# Designing a minibinder for an Acinetobacter integrase DNA-binding domain

The target is an integrase DNA-binding domain-containing protein from Acinetobacter.

Target sequence: MRRTYFTEKLIPQKYQKVVVPLTDTKIKKTKADPNKIQKLSDGKGLFLMIAKNKEKFWRFSYARPYTKKRNSISFGNYPIIDLAEARQRRNEACSLLAQNIDPQVEKPRV

Starting binder: SLEDLSPEEARKIFIKLLKDLAEKNKGDKDAVKYLKKIIKYADEMGDDNFEFVMKYVKNVENKSKKEIKDLAEFMDLIMDPDQ

Modelled complex:
């Protein structure tokens, strides 16, 4: 049996957001903007941050265990850290989060 | 300069400079709003993220309104990024 066609039309536009995974081609072709810092998402918390000076940084966005506050950590610089390695680091961080372990390593403030 | 100091020392100086800049800009509600957010993030941010930000911050005491806004947006990406 088919679903009614009306049900699908009533879904708000914001629930239809799709993240297209990155490719090396897109990363290489995206130029820095001298006026803003850019974010290119790969999904599942991984994104590439493109600074105004053309440097490209891997970051991982997540909710901290217990407090649920948003945070991000660095996975290193592109292209030294390539897309495949960045994805592996994301998978490792996701595994830690599944165990309620914060993947961020911080030095004490003192 | 800030990059030669420990994270704790650099953080204290950075926050002081931002508070001074907020006083200089007290007539501009938008600039003060951005500066309050930057100060809050600098206080809450871990040492690794703070050191990352400090690589890209220069001339704190002389930042324009646009540069203040840009810094707030940069720190938003670190402390409150989209999922």
């Amino acid at each position: 049996m088919r679903r009614t066609y009306f049900t699908e039309k009533l879904i708000p536009q914001k629930y239809q957001k799709v993240v297209v995974p990155l490719t090396d081609t897109k990363i290489k072709k995206t130029k820095a903007d001298p006026n803003k810092i850019q974010k290119l998402s790969d999904g599942k918390g991984l994104f590439l941050m493109i600074a105004k000076n053309k440097e490209k940084f891997w970051r991982f966005s997540y909710a901290r265990p217990y407090t649920k506050k948003r945070n991000s950590i660095s996975f290193g610089n592109y292209p030294i850290i390539d897309l495949a390695e960045a994805r592996q680091r994301r998978n490792e961080a996701c595994s830690l989060l599944a165990q309620n372990i914060d993947p961020q390593v911080e030095k004490p403030r003192v | 300069s800030l990059e030669d100091l420990s994270p704790e020392e650099a953080r204290k100086i950075f926050i002081k400079l931002l508070k001074d800049l907020a006083e200089k800009n007290k007539g501009d509600k938008d600039a003060v709003k951005y500066l309050k957010k930057i100060i809050k993030y600098a206080d809450e941010m871990g040492d690794d993220n703070f050191e990352f930000v400090m690589k890209y911050v220069k001339n704190v005491e002389n930042k324009s309104k646009k540069e203040i806004k840009d810094l707030a947006e940069f720190m938003d990406l670190i402390m409150d990024p989209d999922q």

Every structure and outcome here is computed rather than measured.

## N to D at position 49

Q: Is this candidate a poorer predicted binder than the starting design?

A: Yes, far poorer. Binder N49, in helix 3, hydrogen-bonds to target R59 and the backbone of target S72. Aspartate gives no reliable pose, perhaps because it cannot donate a hydrogen bond as the amide can.

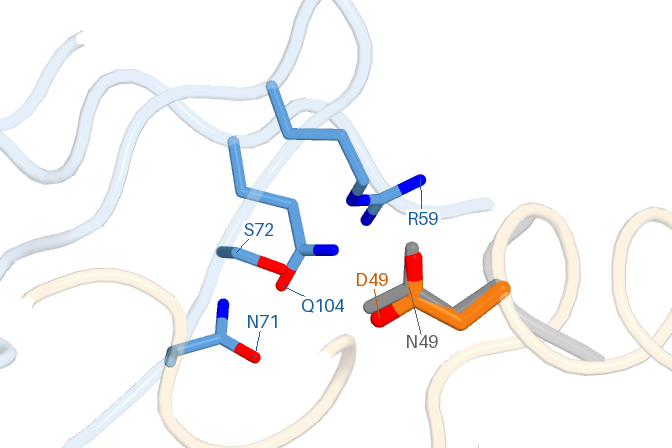
N to D at position 49, overlaid on the earlier pose near target R59 and S72, with the old side chain gray, the new orange and target residues blue. Only one of the repeated predictions is pictured each time, with dashes for its possible hydrogen bonds; the discussion ignores those that don't recur across predictions.

## L to M at position 77

Q: Is this substitution likely to strengthen binding?

A: No, it is predicted to be neutral. Both side chains lie against target I37 and M49 from helix 4, a like-for-like hydrophobic exchange. Leucine stays.

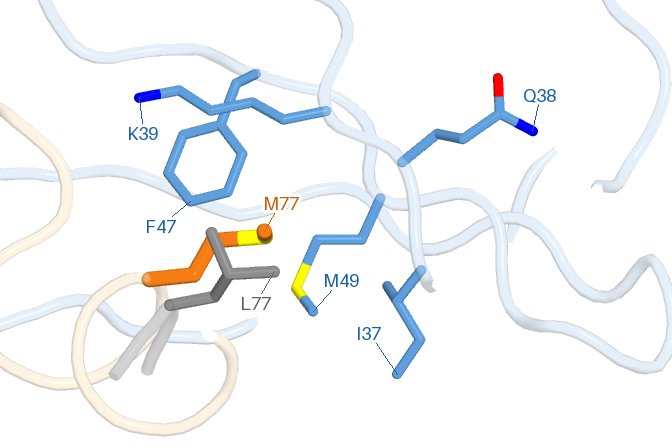
L to M at position 77, near target I37 and M49.

## N to D at position 49, I to L at position 78

Q: Would this candidate be preferred over the best design so far?

A: No, it is predicted to bind worse, and its placement is uncertain. Besides binder N49, it replaces I78 in helix 4, which rests on target R59 and bonds through its backbone to target S72. Why the pair costs less than aspartate alone is unexplained.

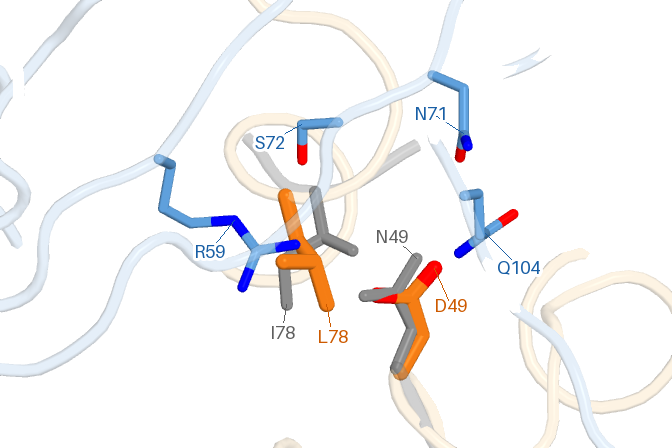
Substitutions at positions 49 and 78, overlaid on the earlier pose near target R59 and S72.

## L to K at position 77, P to A at position 81

Q: Is this a stronger binder, a weaker one, or no change?

A: Much weaker in the prediction, with no dependable pose. Lysine brings charge to the greasy patch at target I37 and M49, while alanine removes a loop proline touching target F47 and S61. Either could be responsible.

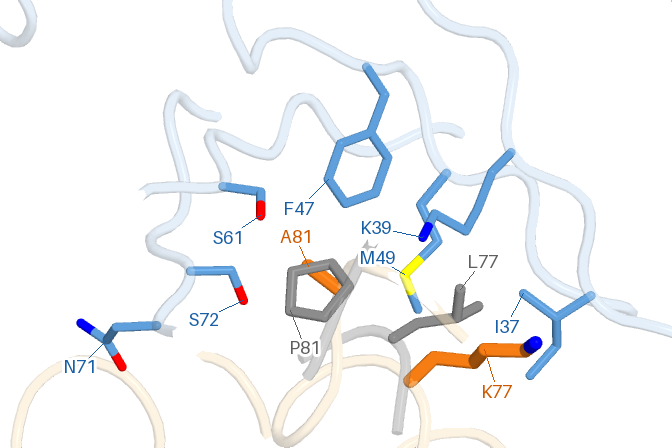
L to K at position 77 and P to A at position 81, near target I37, F47 and M49.

## P to T at position 81

Q: Does this substitution affect predicted binding?

A: It doesn't appear to. Threonine gives up proline's contacts, but binder D80 gains a hydrogen bond to target S61 and a salt bridge to target R70, possibly compensating. Proline stays.

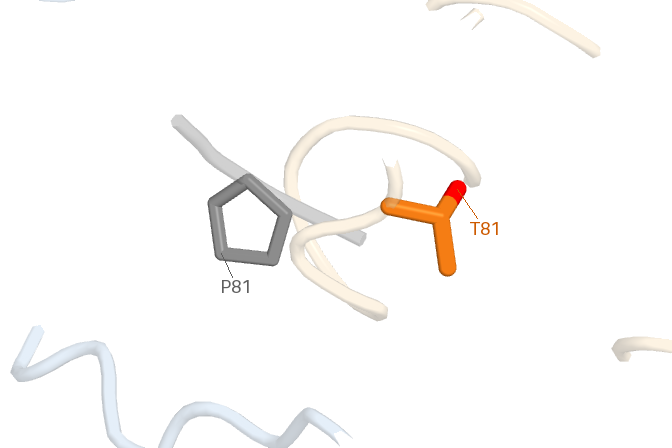
P to T at position 81, with the old binder overlaid on the new pose and no target residue close enough to draw.

## I to L at position 78

Q: With this substitution alone, is binding predicted to drop?

A: Yes, and no clear pose emerges. Leucine is equally hydrophobic but branches farther from the backbone, suggesting that shape matters beside target R59 and S72.

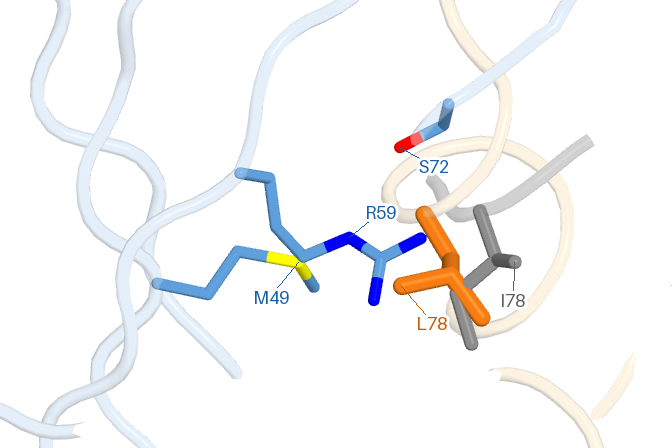
I to L at position 78, near target R59 and S72.

## D to N at position 48, F to E at position 74

Q: Is this candidate a poorer predicted binder than the best design so far?

A: Yes, by a wide margin, with no reliable pose. Asparagine removes a like charge near target E106, but glutamate replaces a helix 4 ring resting on target I37 and M49. Burying that acid is the likelier problem, though neither substitution is isolated.

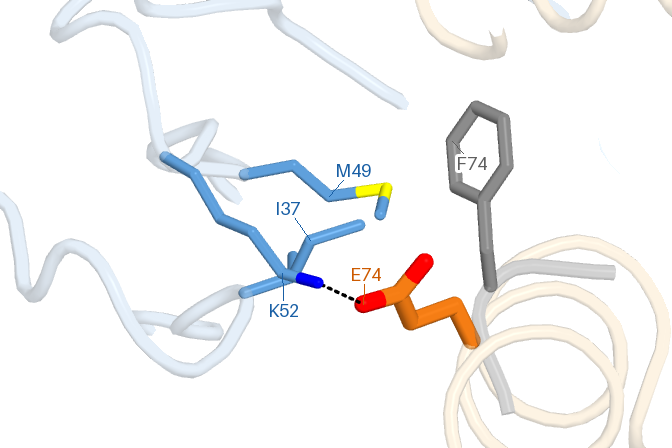
F to E at position 74, near target I37 and M49.

## Y to R at position 56, I to L at position 78

Q: Are these substitutions likely to strengthen binding?

A: No, they are predicted to weaken it, leaving the pose uncertain. Binder Y56, in helix 3, hydrogen-bonds to target E55 and touches target F57. Leucine already hurts alone, so arginine's effect is unclear.

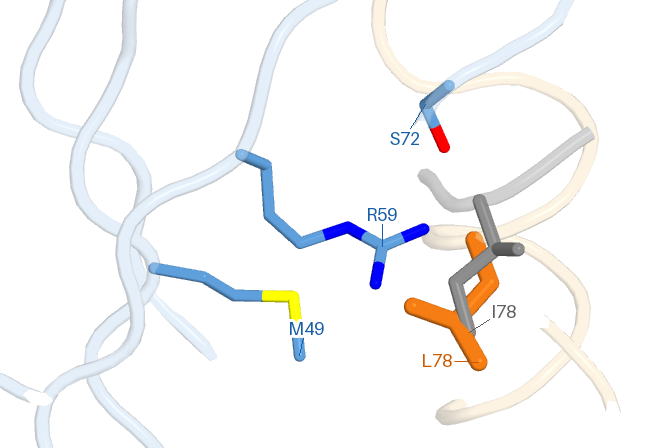
I to L at position 78, near target M49, R59 and S72.

## S to P at position 6, L to A at position 77

Q: Would this candidate be preferred for engaging the target?

A: Yes, it is predicted to bind better and becomes the best design so far. Loop position 6 makes no lasting contact either way, and alanine keeps target M49 but loses I37.

Binder E73 gains a salt bridge to target K52, binder D70 settles against that lysine, and binder F52 reaches target S74. Binder Y56 loses its contacts and I78 its backbone-to-backbone bond with target S72. The binder may sit differently, but neither substitution can be credited alone.

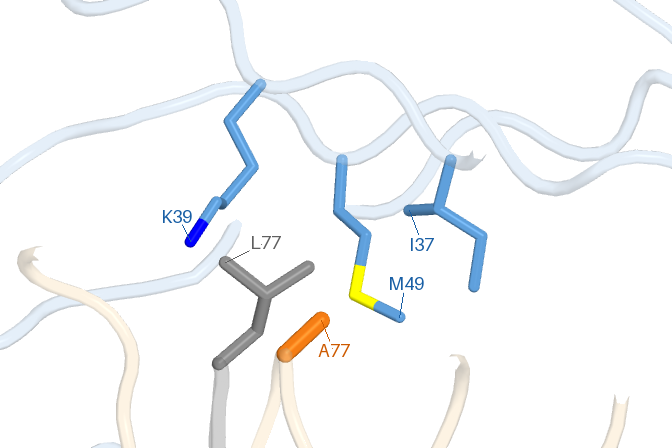
L to A at position 77, near target I37 and M49.

## D to N at position 48, F to Y at position 52

Q: Does this candidate count as stronger, weaker or unchanged?

A: Weaker, as modelled. In helix 3, N48 trades repulsion near target E106 for contact with target Q104. Binder Y52 keeps target F57 and S74 and hydrogen-bonds to target N77, but loses R59. Binder A77 also shifts from target M49 to I37 and K39. The added hydroxyl may displace the ring.

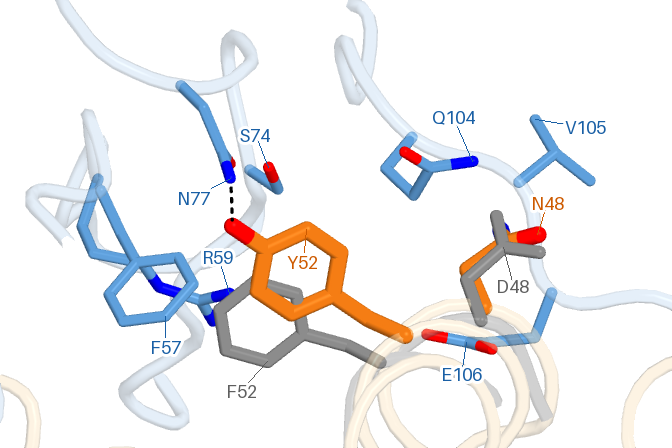
D to N at position 48 and F to Y at position 52, near target F57, R59 and Q104.

## D to Y at position 80

Q: Does this substitution affect binding?

A: It seems to: predicted binding improves, and tyrosine is carried forward. Binder D80 only grazes target K39, whereas Y80 hydrogen-bonds to it through the backbone. Binder Y56 regains target F57, binder A77 regains target I37, and binder D48 no longer crowds target E106. The gain may come from repositioning the loop rather than from the ring itself.

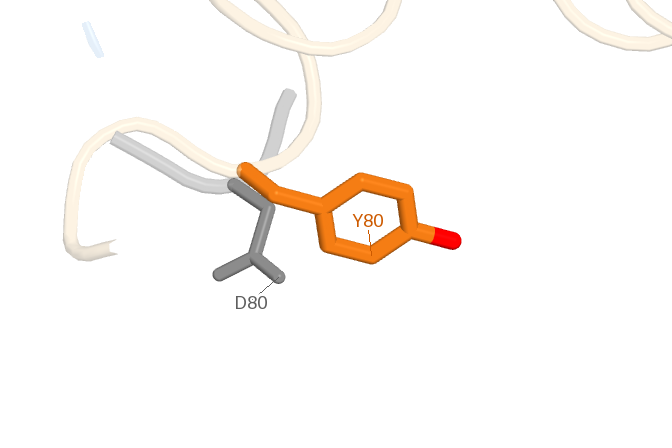
D to Y at position 80, with no target residue close enough to draw.

## R to H at position 11, D to N at position 70

Q: With both substitutions, is binding predicted to drop?

A: Yes, sharply. Histidine removes a like charge near target R109 from helix 1. In helix 4, asparagine reduces the salt bridge with target K52 to a hydrogen bond, and binder F74 loses target A51. The lost charge pair is a plausible cause.

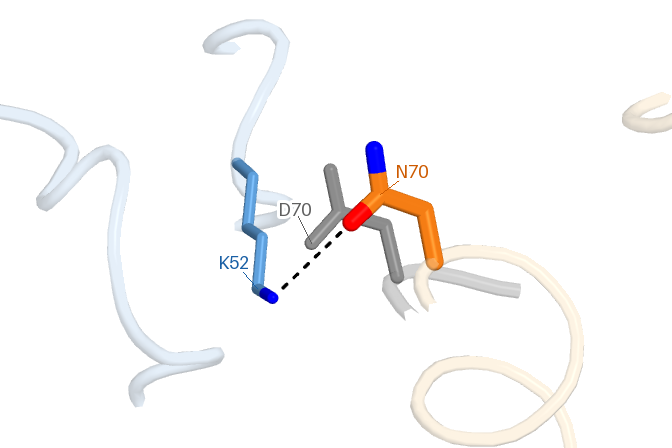
D to N at position 70, near target K52.

## D to E at position 70, E to Q at position 73

Q: Is this candidate a poorer predicted binder than the best design so far?

A: Yes, much poorer, and it cannot be placed reliably. Both original acids pair with target K52. Lengthening one and neutralizing the other probably disrupts that arrangement.

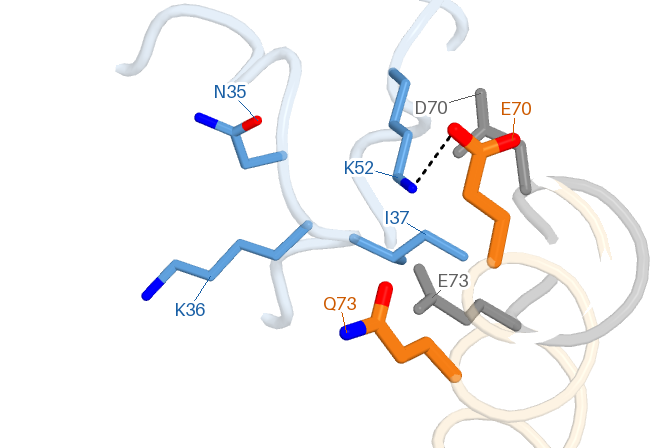
D to E at position 70 and E to Q at position 73, near target K52.

## D to N at position 48, A to M at position 77

Q: Are these substitutions likely to strengthen binding?

A: Yes, predicted binding improves, and both are kept. Binder N48 rests on target Q104, which aspartate only brushes. Methionine extends alanine's contact with target I37 and M49 to K39 and F47.

Binder D82 gains a salt bridge to target K39, while Y80 loses its bond there and binder P81 leaves target S61 and S72. Fuller packing may help, but methionine only matched leucine earlier, so context or asparagine may matter too.

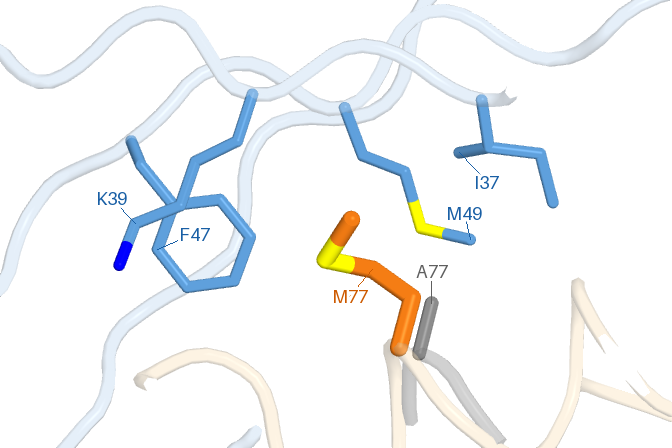
A to M at position 77, near target I37, K39, F47 and M49.

## F to Y at position 52, D to N at position 70

Q: Would this candidate be preferred over the best design so far?

A: No, its predicted binding is far worse. Tyrosine again loses target R59, asparagine again forfeits the salt bridge to target K52, and binder M77 slips off target F47. Both substitutions are suspect, but neither is tested alone.

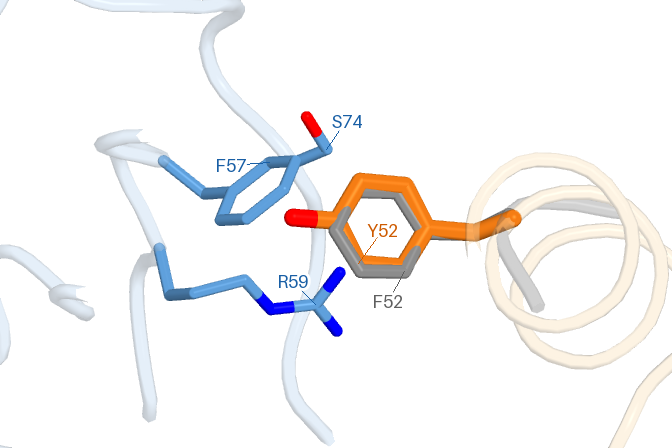
F to Y at position 52, near target F57, R59 and S74.

## N to D at position 49, P to V at position 81

Q: Which fits this candidate: stronger, weaker or no change?

A: Far weaker by prediction, with no trustworthy pose. Binder P81 now touches target F47 and bonds through its backbone to target K39. Valine's effect is obscured, since removing the N49 amide was already very costly alone.

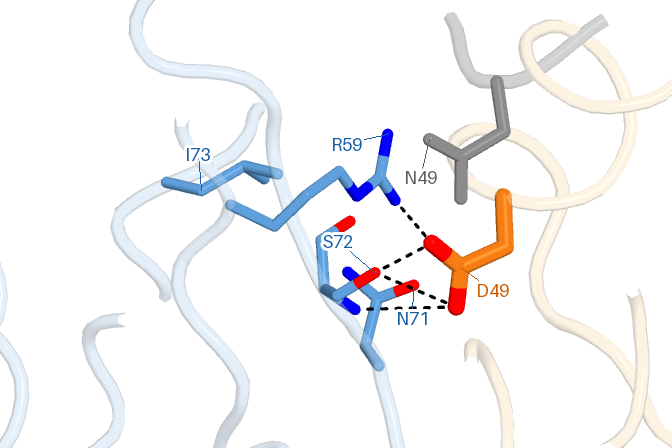
N to D at position 49, near target R59 and S72.

## F to H at position 74

Q: Does this substitution affect binding?

A: It seems to: predicted binding weakens greatly. Binder F74 covers target I37, M49, A51 and F57, while histidine keeps only M49 and F57. Binder M77 also loses target F47. A smaller, more polar ring apparently suits this hydrophobic surface poorly.

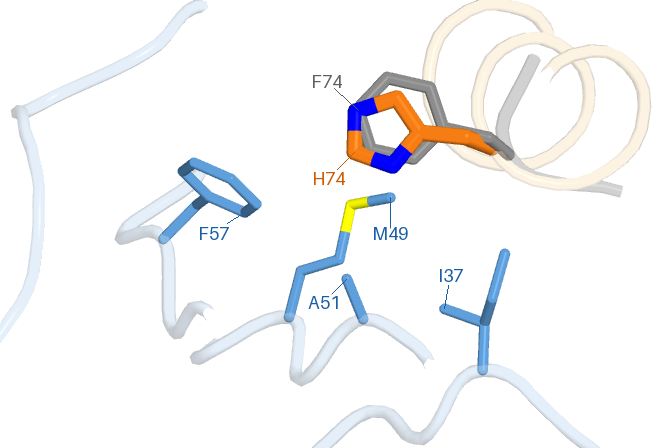
F to H at position 74, near target I37, M49, A51 and F57.

## The final design

The best design overall carries P6, N48, M77 and Y80. It is predicted to bind far better than the starting design, with a confidently modelled interface.

Final sequence: SLEDLPPEEARKIFIKLLKDLAEKNKGDKDAVKYLKKIIKYADEMGDNNFEFVMKYVKNVENKSKKEIKDLAEFMDMIMYPDQ

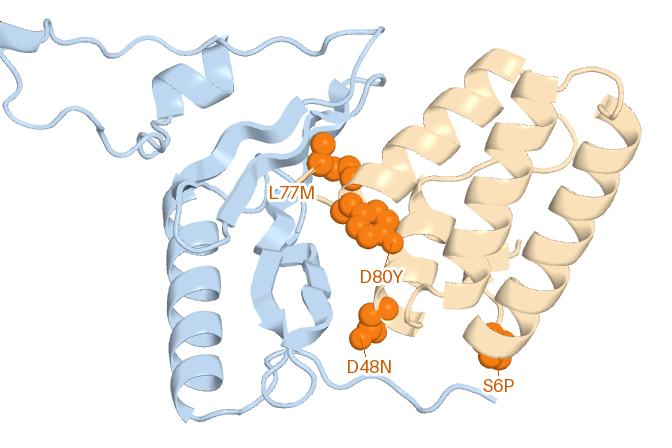
The final complex, with the target pale blue, the binder pale orange and side chains that differ from the start as orange spheres.

## What this target wants

The predictions favor hydrophobic cover from helix 4 over the target's strands: phenylalanine at binder position 74 on target I37, M49, A51 and F57, with methionine at 77 reaching F47. Around target R59 and S72, they favor an amide at binder position 49 and isoleucine at 78. Less directly, they support phenylalanine at 52 and the binder acids D70 and E73 beside target K52. In the binder's terminal loop, tyrosine is preferred to aspartate at 80, and position 81 tolerates threonine in the starting design.

They argue against aspartate at binder position 49, leucine at 78 and polar side chains at 74. On evidence from paired substitutions only, they also discourage lysine at 77, tyrosine at 52 and neutralizing the acids facing target K52.